# Side-chain choices for an antibody Fv against a Moorella DUF2007 protein

The target is a DUF2007 domain-containing protein from Moorella: MPDQWVTVAVRDWIEAQLIKGLLESSGFLVRLQAEPLGKVYGLTVSPMGMVLIQVPESLAEQARTLLAAEKGEETSGAG

The starting Fv is: VH: QVQLVQSGAEVKKPGASVKVSCKASGYTFTKYVMNWMRQAPGQGLEWMGWIYPKRGYTTYADKFQGRVTFTLDTSISTAYMELSRLRSDDTAVYYCARAPSGRSRTFELDIWGQGTLVTVSS VL: DVVMTQSPLSLPVTLGQPASISCRSSQSILHSYGQTLLHWYLQKPGQSPQLLIYEVSNRFSGVPDRFSGSGSGTDFTLKISRVEAEDVGVYYCMQFKDSRITFGQGTKLEIK

Modelled complex:
Amino acid sequence: MPDQWVTVAVRDWIEAQLIKGLLESSGFLVRLQAEPLGKVYGLTVSPMGMVLIQVPESLAEQARTLLAAEKGEETSGAG
Amino acid sequence: QVQLVQSGAEVKKPGASVKVSCKASGYTFTKYVMNWMRQAPGQGLEWMGWIYPKRGYTTYADKFQGRVTFTLDTSISTAYMELSRLRSDDTAVYYCARAPSGRSRTFELDIWGQGTLVTVSS
Amino acid sequence: DVVMTQSPLSLPVTLGQPASISCRSSQSILHSYGQTLLHWYLQKPGQSPQLLIYEVSNRFSGVPDRFSGSGSGTDFTLKISRVEAEDVGVYYCMQFKDSRITFGQGTKLEIK
């Protein structure tokens, strides 16, 4: 059965690329979908660099959990 | 002034690990993505991966996946690259370089460290 | 993976003459909002690389106007209108797409 793509985050263009890398390294299928270019807001393309970060619906909760839990630096000094 | 200062040259034997530091100064450490590159003698630049200090996300180039680890100490604005199971063809100058993050940025590497020579020989 | 192919790999040039360096990507590096994240670097002998041109055609701060970049899609060019002695070094193109960076092989520019 084909999964539908669902949005798990909306981020600036560069951060969306970074998040795609994170999710793919954890085994997710990822699609980035740019917002439609547009006259909806009457602006140039550059200021509207928002990107929909999408995964298959069956994996959406796992992806959201990963994005919420991930932190860079470990603060505990496990010697 | 914005700068990246790397740790000194290292000489290692095959099978060992090396950890190179990159200390940032003059800018907000979490607003830039730290990239790592290397350059073997007489060869071109090779990208190894990046780490995003704001969130700790990493990506490693496929060639280095499983052998390289990027870490941070944000309290001293320092990034680390550790390469394990060294081989003689890992002899190279290793560079850190920052790229801006955010929607208005183009991910150019505008500031580079001075480079760290790692020599792997038996 | 996006492969960046530079030509020529070796470029001897007479002082004061123009130089042109080609960089070609194995697939389009155009992003959906029309951005092309292709950058050019110069590595002078014994130095770290330095940014010259970002986003195809924008000169970085302090870069002389004899340097210019152009291109779209898969074909990109760096031009030096009049080569000076300080321009000696290795030139690299770089792309960022799909959260990954790739460099071209480098073009070594030398004064003949």

The site centres on a target helix running from W13 to S25, which mixes hydrophobic and polar side chains. Around it lie a strand carrying Q33 and A34, a loop around M48, and the helical stretch containing L67 and E70. Binder residues always carry a VH or VL label, and numbering is sequential along each chain. All structures and binding effects here are computational predictions, with no experimental measurements behind them.

Each variant is built on the working design, the best so far, and compared with it. Initially that is the starting Fv, which has no reliable docking position.

## 1. VH R103F and VL Y33F

These edits put phenylalanine into CDR-H3 and CDR-L1, where the original contacts are unknown. Predicted affinity is about the same, and neither is kept. VH F103 lies against target M48 and G49, and VL F33 against W13, L32, Q33 and V51, but this plausible packing brings no evident advantage.

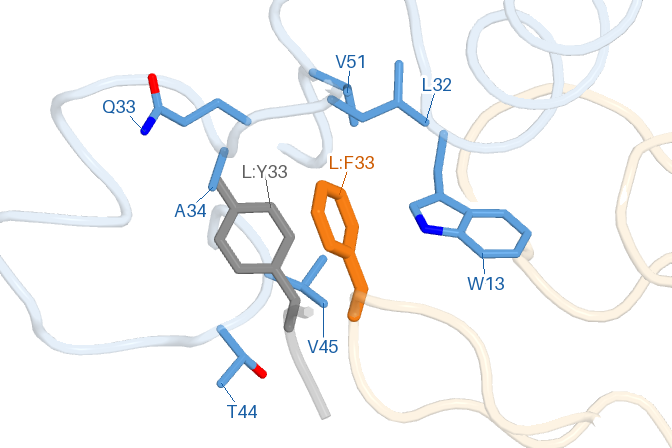
VL Y33F near target W13, A34 and V51, with the old side chain gray, the new one orange and target residues blue. Here and below, any dashes link polar atoms that lie close in one sampled model; the discussion ignores those that don't recur across predictions.

## 2. VL F96Y

A hydroxyl is added to a CDR-L3 ring whose partners cannot yet be assigned. Predicted affinity decreases, so phenylalanine stays. The variant also lacks a dependable pose, leaving the cause open.

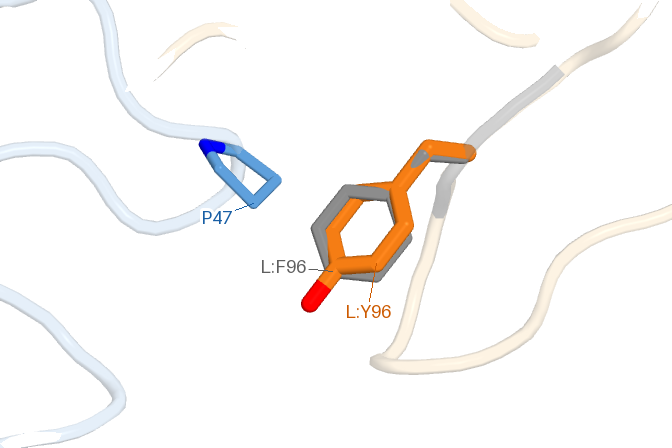
VL F96Y near target P47, with the old binder laid onto the new pose.

## 3. VH S101D and VL L37K

A CDR-H3 serine becomes acidic and a CDR-L1 leucine becomes basic; neither has established contacts. The pair decreases predicted affinity and is dropped. With no trustworthy structure, neither charge can be singled out.

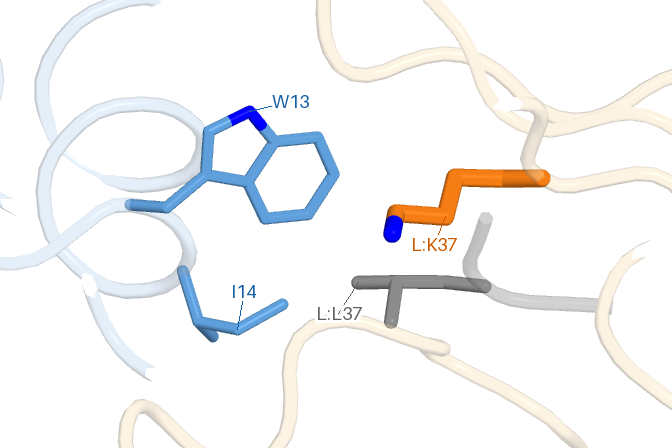
VL L37K beside target W13 and I14.

## 4. VL S32W

A small CDR-L1 serine, its contacts undefined, becomes a bulky tryptophan. Predicted affinity holds roughly level, and serine remains. The indole reaches target L32, Q33, A34 and V51, so merely covering this patch seems insufficient.

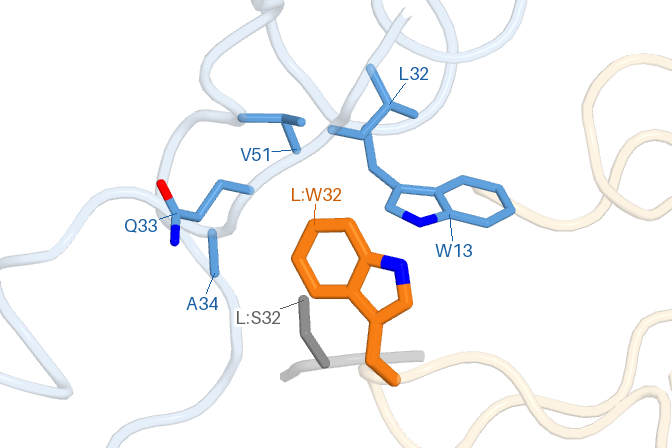
VL S32W with target L32, Q33, A34 and V51.

## 5. VL S32R

The same serine becomes a long, positively charged arginine. This decreases predicted affinity and is not retained. No reliable pose emerges, so a mismatch between the charge and a largely nonpolar patch is only a guess.

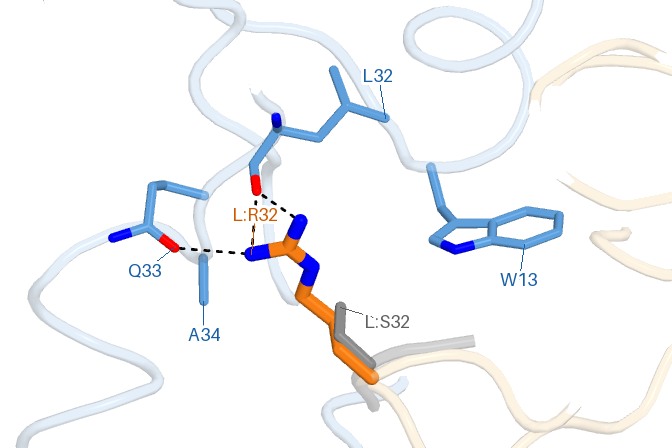
VL S32R near target W13, L32, Q33 and A34.

## 6. VH R103S

Serine replaces the CDR-H3 arginine, whose partners are still unresolved. There is little change in predicted affinity, and the edit is set aside. VH S103 only grazes target D12 and S46, apparently offering little in place of the charge.

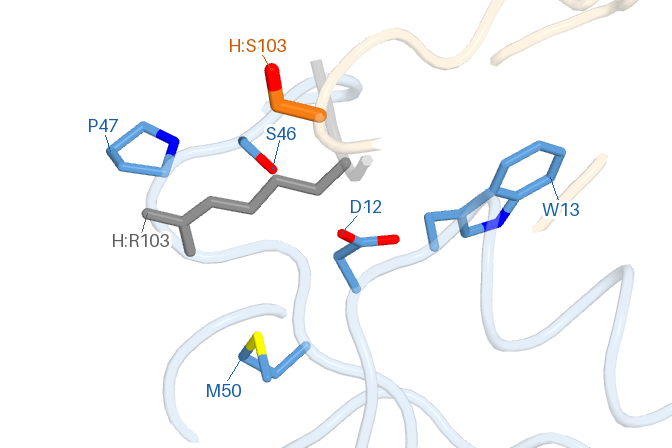
VH R103S near target D12, W13 and S46.

## 7. VL S32I

VL S32, still without assignable contacts, becomes a branched, hydrophobic isoleucine. Predicted affinity increases, and this becomes the working design. VL I32 rests against target Q33, A34 and V51. Tryptophan reaches the same patch without benefit, suggesting that a compact shape matters as well as hydrophobicity.

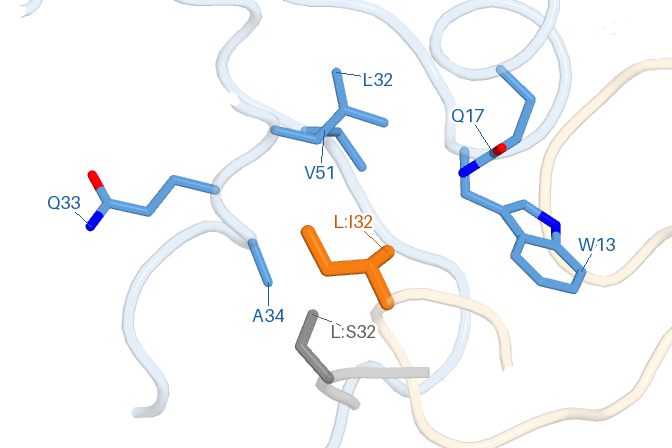
VL S32I with target Q33, A34 and V51.

## 8. VL Y33S

Serine replaces a CDR-L1 tyrosine that contacts target W13, A34 and S46 through G49 and hydrogen-bonds to the M50 backbone. Predicted affinity decreases, so tyrosine stays.

VL S33 touches only target W13 and V45, and neighbouring VL I32 loses A34. New contacts elsewhere, including a salt bridge from VH K54 to target E15, do not compensate. The ring probably fills space beside the target loop that serine cannot.

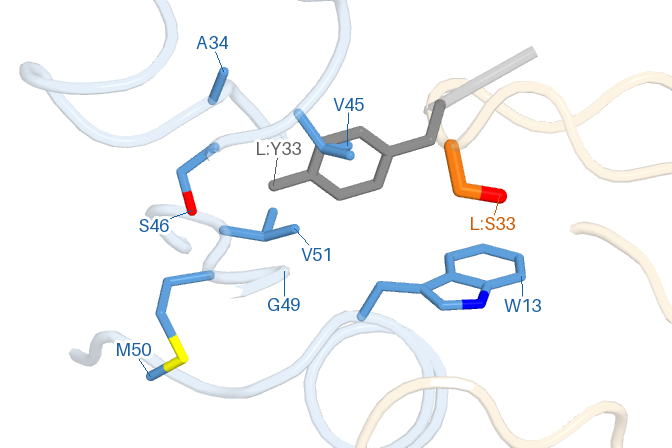
VL Y33S among target W13, A34, V45 and M50.

## 9. VH R103G and VL L37Q

Glycine replaces the CDR-H3 arginine, which now hydrogen-bonds to target S46, and glutamine replaces a CDR-L1 leucine lying against W13. Together they increase predicted affinity, and both are carried forward.

The VH G103 backbone bonds to target D12, while VL Q37 maintains the W13 contact. VH Y52 gains a hydrogen bond to E15, VH T59 meets G21, and VL F96 meets W13. The VH R105 backbone bond to W13 and the VL D98 salt bridge to K20 are lost. Glycine may let the loop settle differently, but neither edit is tested alone.

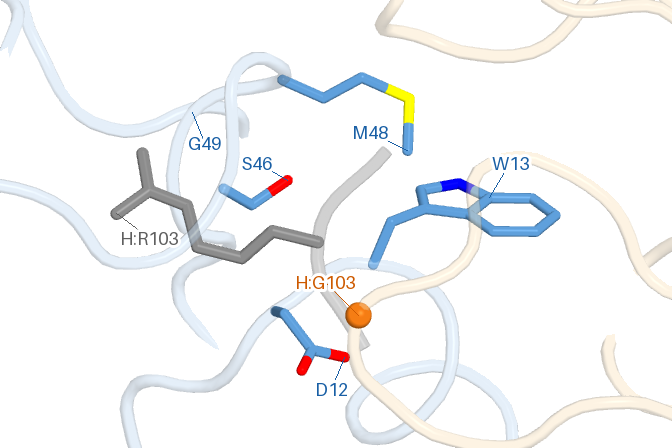
VH R103G near target D12, W13 and S46.

## 10. VH F107H

Histidine replaces a CDR-H3 phenylalanine that sits against target I14 and L18. The result is a decrease in predicted affinity, and the edit is discarded. VH H107 keeps I14 but loses L18, and hydrogen bonds from VH Y52 and VL S99 also disappear. A smaller, polar ring probably suits this aliphatic helix face less well.

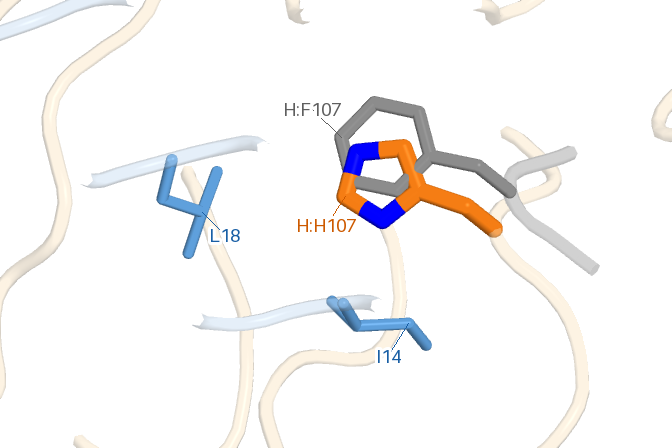
VH F107H beside target I14 and L18.

## 11. VH T106R and VL Y33F

Arginine replaces a CDR-H3 threonine that just brushes target I14. VL Y33, which contacts A34, M48 and G49 and bonds to the G49 and M50 backbones, loses its hydroxyl. Predicted affinity decreases, and neither edit is kept.

VH R106 only skims target W13 and I14. VL F33 contacts W13, A34 and V51 without the hydrogen bonds, and VL I32 loses A34. Either edit, or their combination, could be responsible.

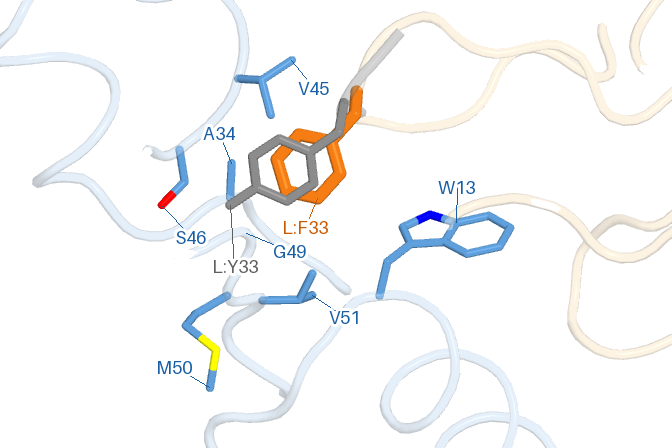
VL Y33F with target W13, A34, G49, M50 and V51.

## 12. VH Y57F

This removes the hydroxyl from a CDR-H2 tyrosine nestled against target L18, I19, L22 and E70. Predicted affinity decreases, leaving tyrosine in place. VH F57 keeps all those partners except L18, and VH T59 loses G21. The hydroxyl may help position the ring, although it has no hydrogen bond to the target in the working design.

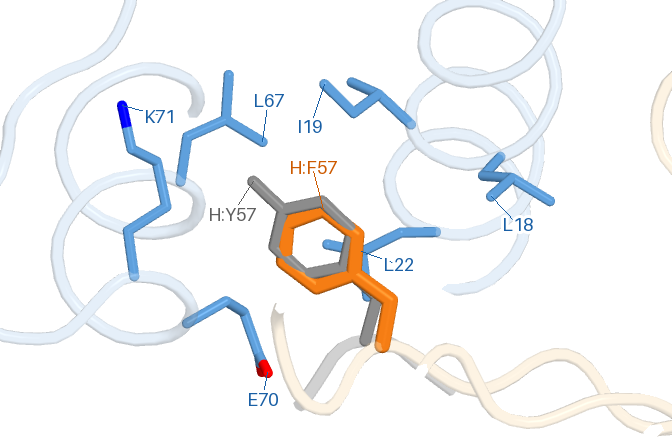
VH Y57F among target L18, I19, L22 and E70.

## 13. VL S99G

Glycine replaces a CDR-L3 serine that hydrogen-bonds to the backbones of target Q17 and G21, and to Q17 through its own backbone. Predicted affinity increases greatly, and the edit joins the working design.

VL G99 still bonds to Q17 and adds a direct backbone-to-backbone bond with it. VL H31 now contacts Q17, VL I32 contacts Q33, and the VH S104 backbone bonds to W13. Removing the side chain likely lets the loop fit more closely against the helix, outweighing the lost hydroxyl bonds.

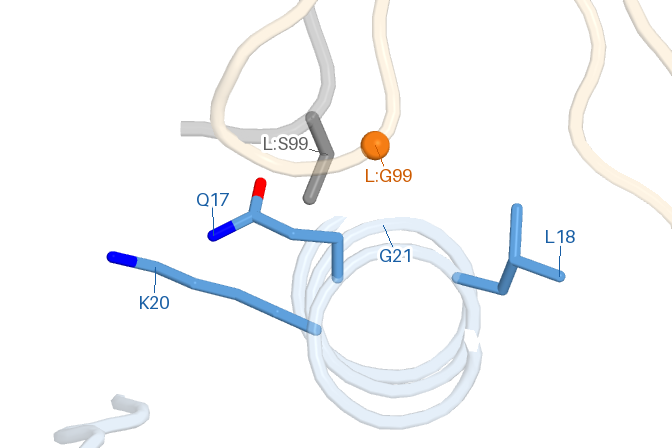
VL S99G beside target Q17, L18, K20 and G21.

## 14. VH V33L and VL R100G

A CDR-H1 valine touching target L18 grows to leucine, and a CDR-L3 arginine that grazes S25 becomes glycine. Predicted affinity decreases sharply, so both are dropped.

VH L33 still meets L18, while VL G100 has no consistent partner. Backbone bonds from VH S104 to W13 and from VL G99 to Q17 are lost. Crowding at L18 or a loosened CDR-L3 could explain this, but the effects cannot be separated.

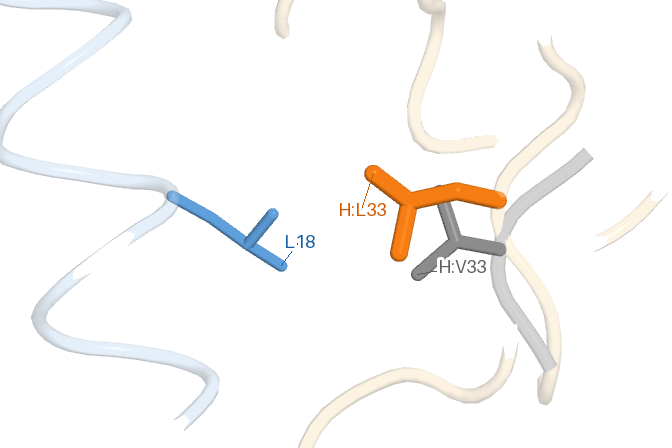
VH V33L next to target L18.

## 15. VL Y33F

This edit now comes alone. The tyrosine contacts target A34, M48, G49 and V51 and bonds to the E35 and M50 backbones. Predicted affinity is essentially unchanged, and tyrosine is retained.

VL F33 preserves the packing and adds W13, suggesting that the ring matters more than its hydroxyl. This also casts suspicion on VH T106R in variant 11, though the background differs.

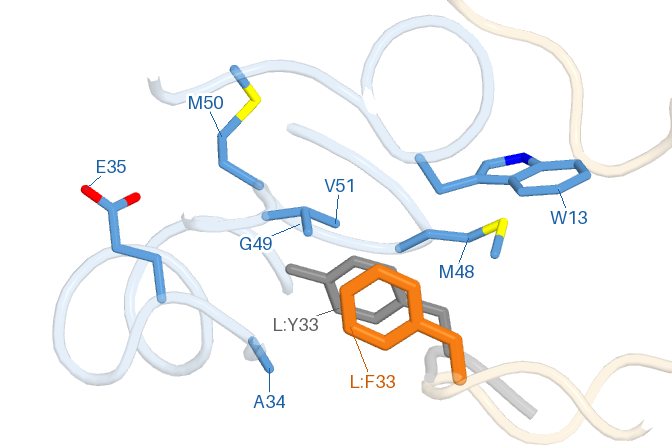
VL Y33F among target W13, A34, E35, M48 and V51.

## 16. VH W50K

Lysine replaces a CDR-H2 tryptophan that leans on target L18. A large decrease in predicted affinity follows, and tryptophan stays. The variant cannot be placed reliably, so its contacts are unknown. Trading a broad aromatic surface for a charge beside leucine plausibly disrupts the hydrophobic centre of the interface.

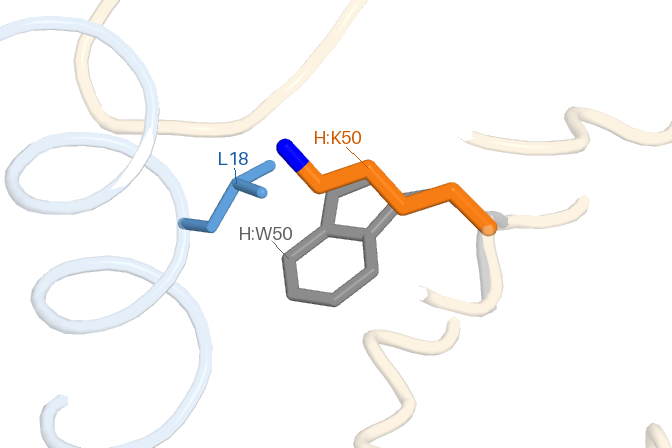
VH W50K near target L18, with the variant laid onto the earlier design's pose.

## 17. VH R55I and VH T106A

Isoleucine replaces a CDR-H2 arginine that lies against target E15 and forms a salt bridge with it, close to the like-charged R11. Alanine replaces VH T106, which lightly touches W13 and I14. The pair decreases predicted affinity and is not kept.

VH I55 contacts target K71 instead, while VH A106 remains marginal. Losing the salt bridge may cost more than relieving the repulsion saves, although the alanine could also contribute.

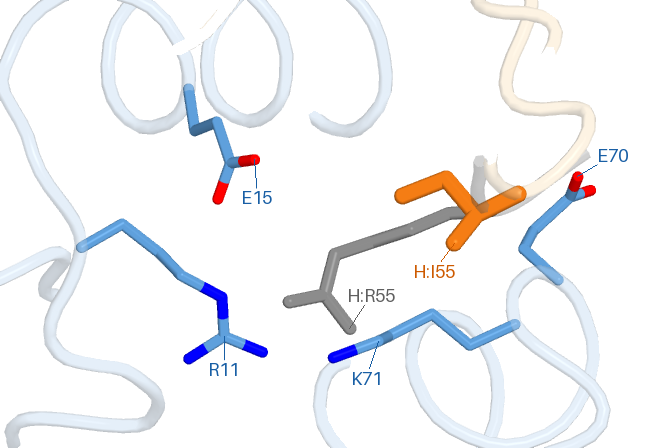
VH R55I with target R11, E15, E70 and K71.

## 18. VH G102A

A methyl group is added to a CDR-H3 glycine in glancing contact with target D12 and I14. Predicted affinity stays about level, and glycine remains. VH A102 meets E15 and VH K54 gains a salt bridge to it, but VH R55 loses its packing there, so the changes may cancel.

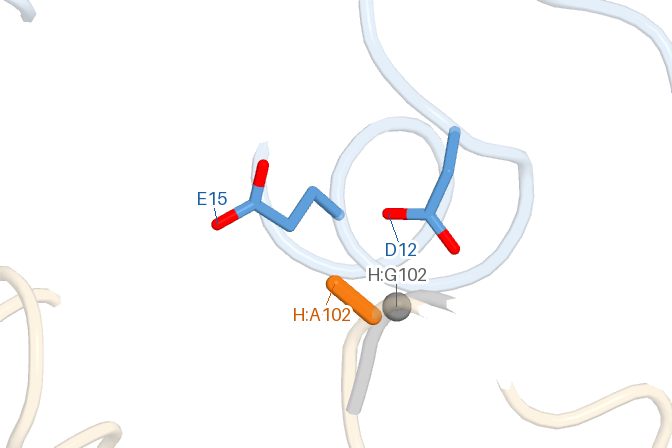
VH G102A near target D12 and E15.

## The final design and what the target wants

The best design overall is variant 13, which carries VH R103G with VL S32I, L37Q and S99G. Its predicted affinity is far higher than that of the starting Fv, and its interface is modelled with confidence.

Its sequence is: VH: QVQLVQSGAEVKKPGASVKVSCKASGYTFTKYVMNWMRQAPGQGLEWMGWIYPKRGYTTYADKFQGRVTFTLDTSISTAYMELSRLRSDDTAVYYCARAPSGGSRTFELDIWGQGTLVTVSS VL: DVVMTQSPLSLPVTLGQPASISCRSSQSILHIYGQTQLHWYLQKPGQSPQLLIYEVSNRFSGVPDRFSGSGSGTDFTLKISRVEAEDVGVYYCMQFKDGRITFGQGTKLEIK

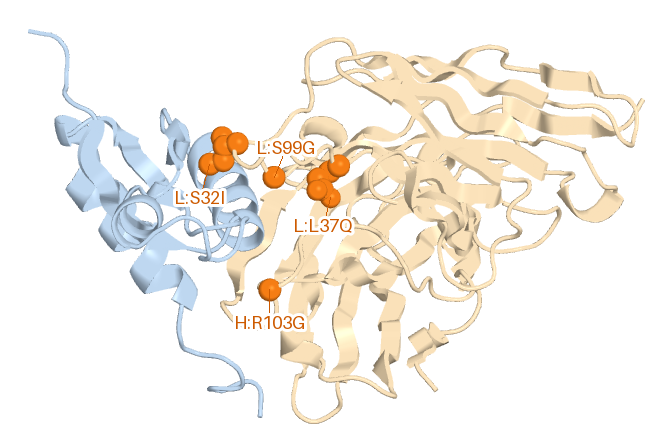
The whole final complex, with the target pale blue, the binder pale orange and side chains that differ from the start as orange spheres.

The predictions favor hydrophobic, mostly aromatic cover for the target helix. VH V33, W50, Y52 and F107 surround target L18, while VH Y57 lies against I19 and L22 and bonds to the L67 backbone. Target W13 is enclosed by VH F107 and VL H31, Q35, Q37 and F96. Beside the target strand and loop, the preference is for a compact hydrophobe at VL 32 and an aromatic ring, tyrosine or phenylalanine, at VL 33.

Where the binder's backbone makes the contact, the models favor glycine: clearly at VL 99, facing target Q17, and possibly at VH 103, facing D12, where it is tested only with VL L37Q. Salt bridges from VH R55 to target E15 and from VL D98 to target K20 complete the interface.

The predictions argue against charged or more polar replacements at VH 50 and 107, removing the VH Y57 hydroxyl, and shrinking VL 33 to serine. Arginine at VL 32 and tyrosine at VL 96 are also disfavored, at least in the starting background.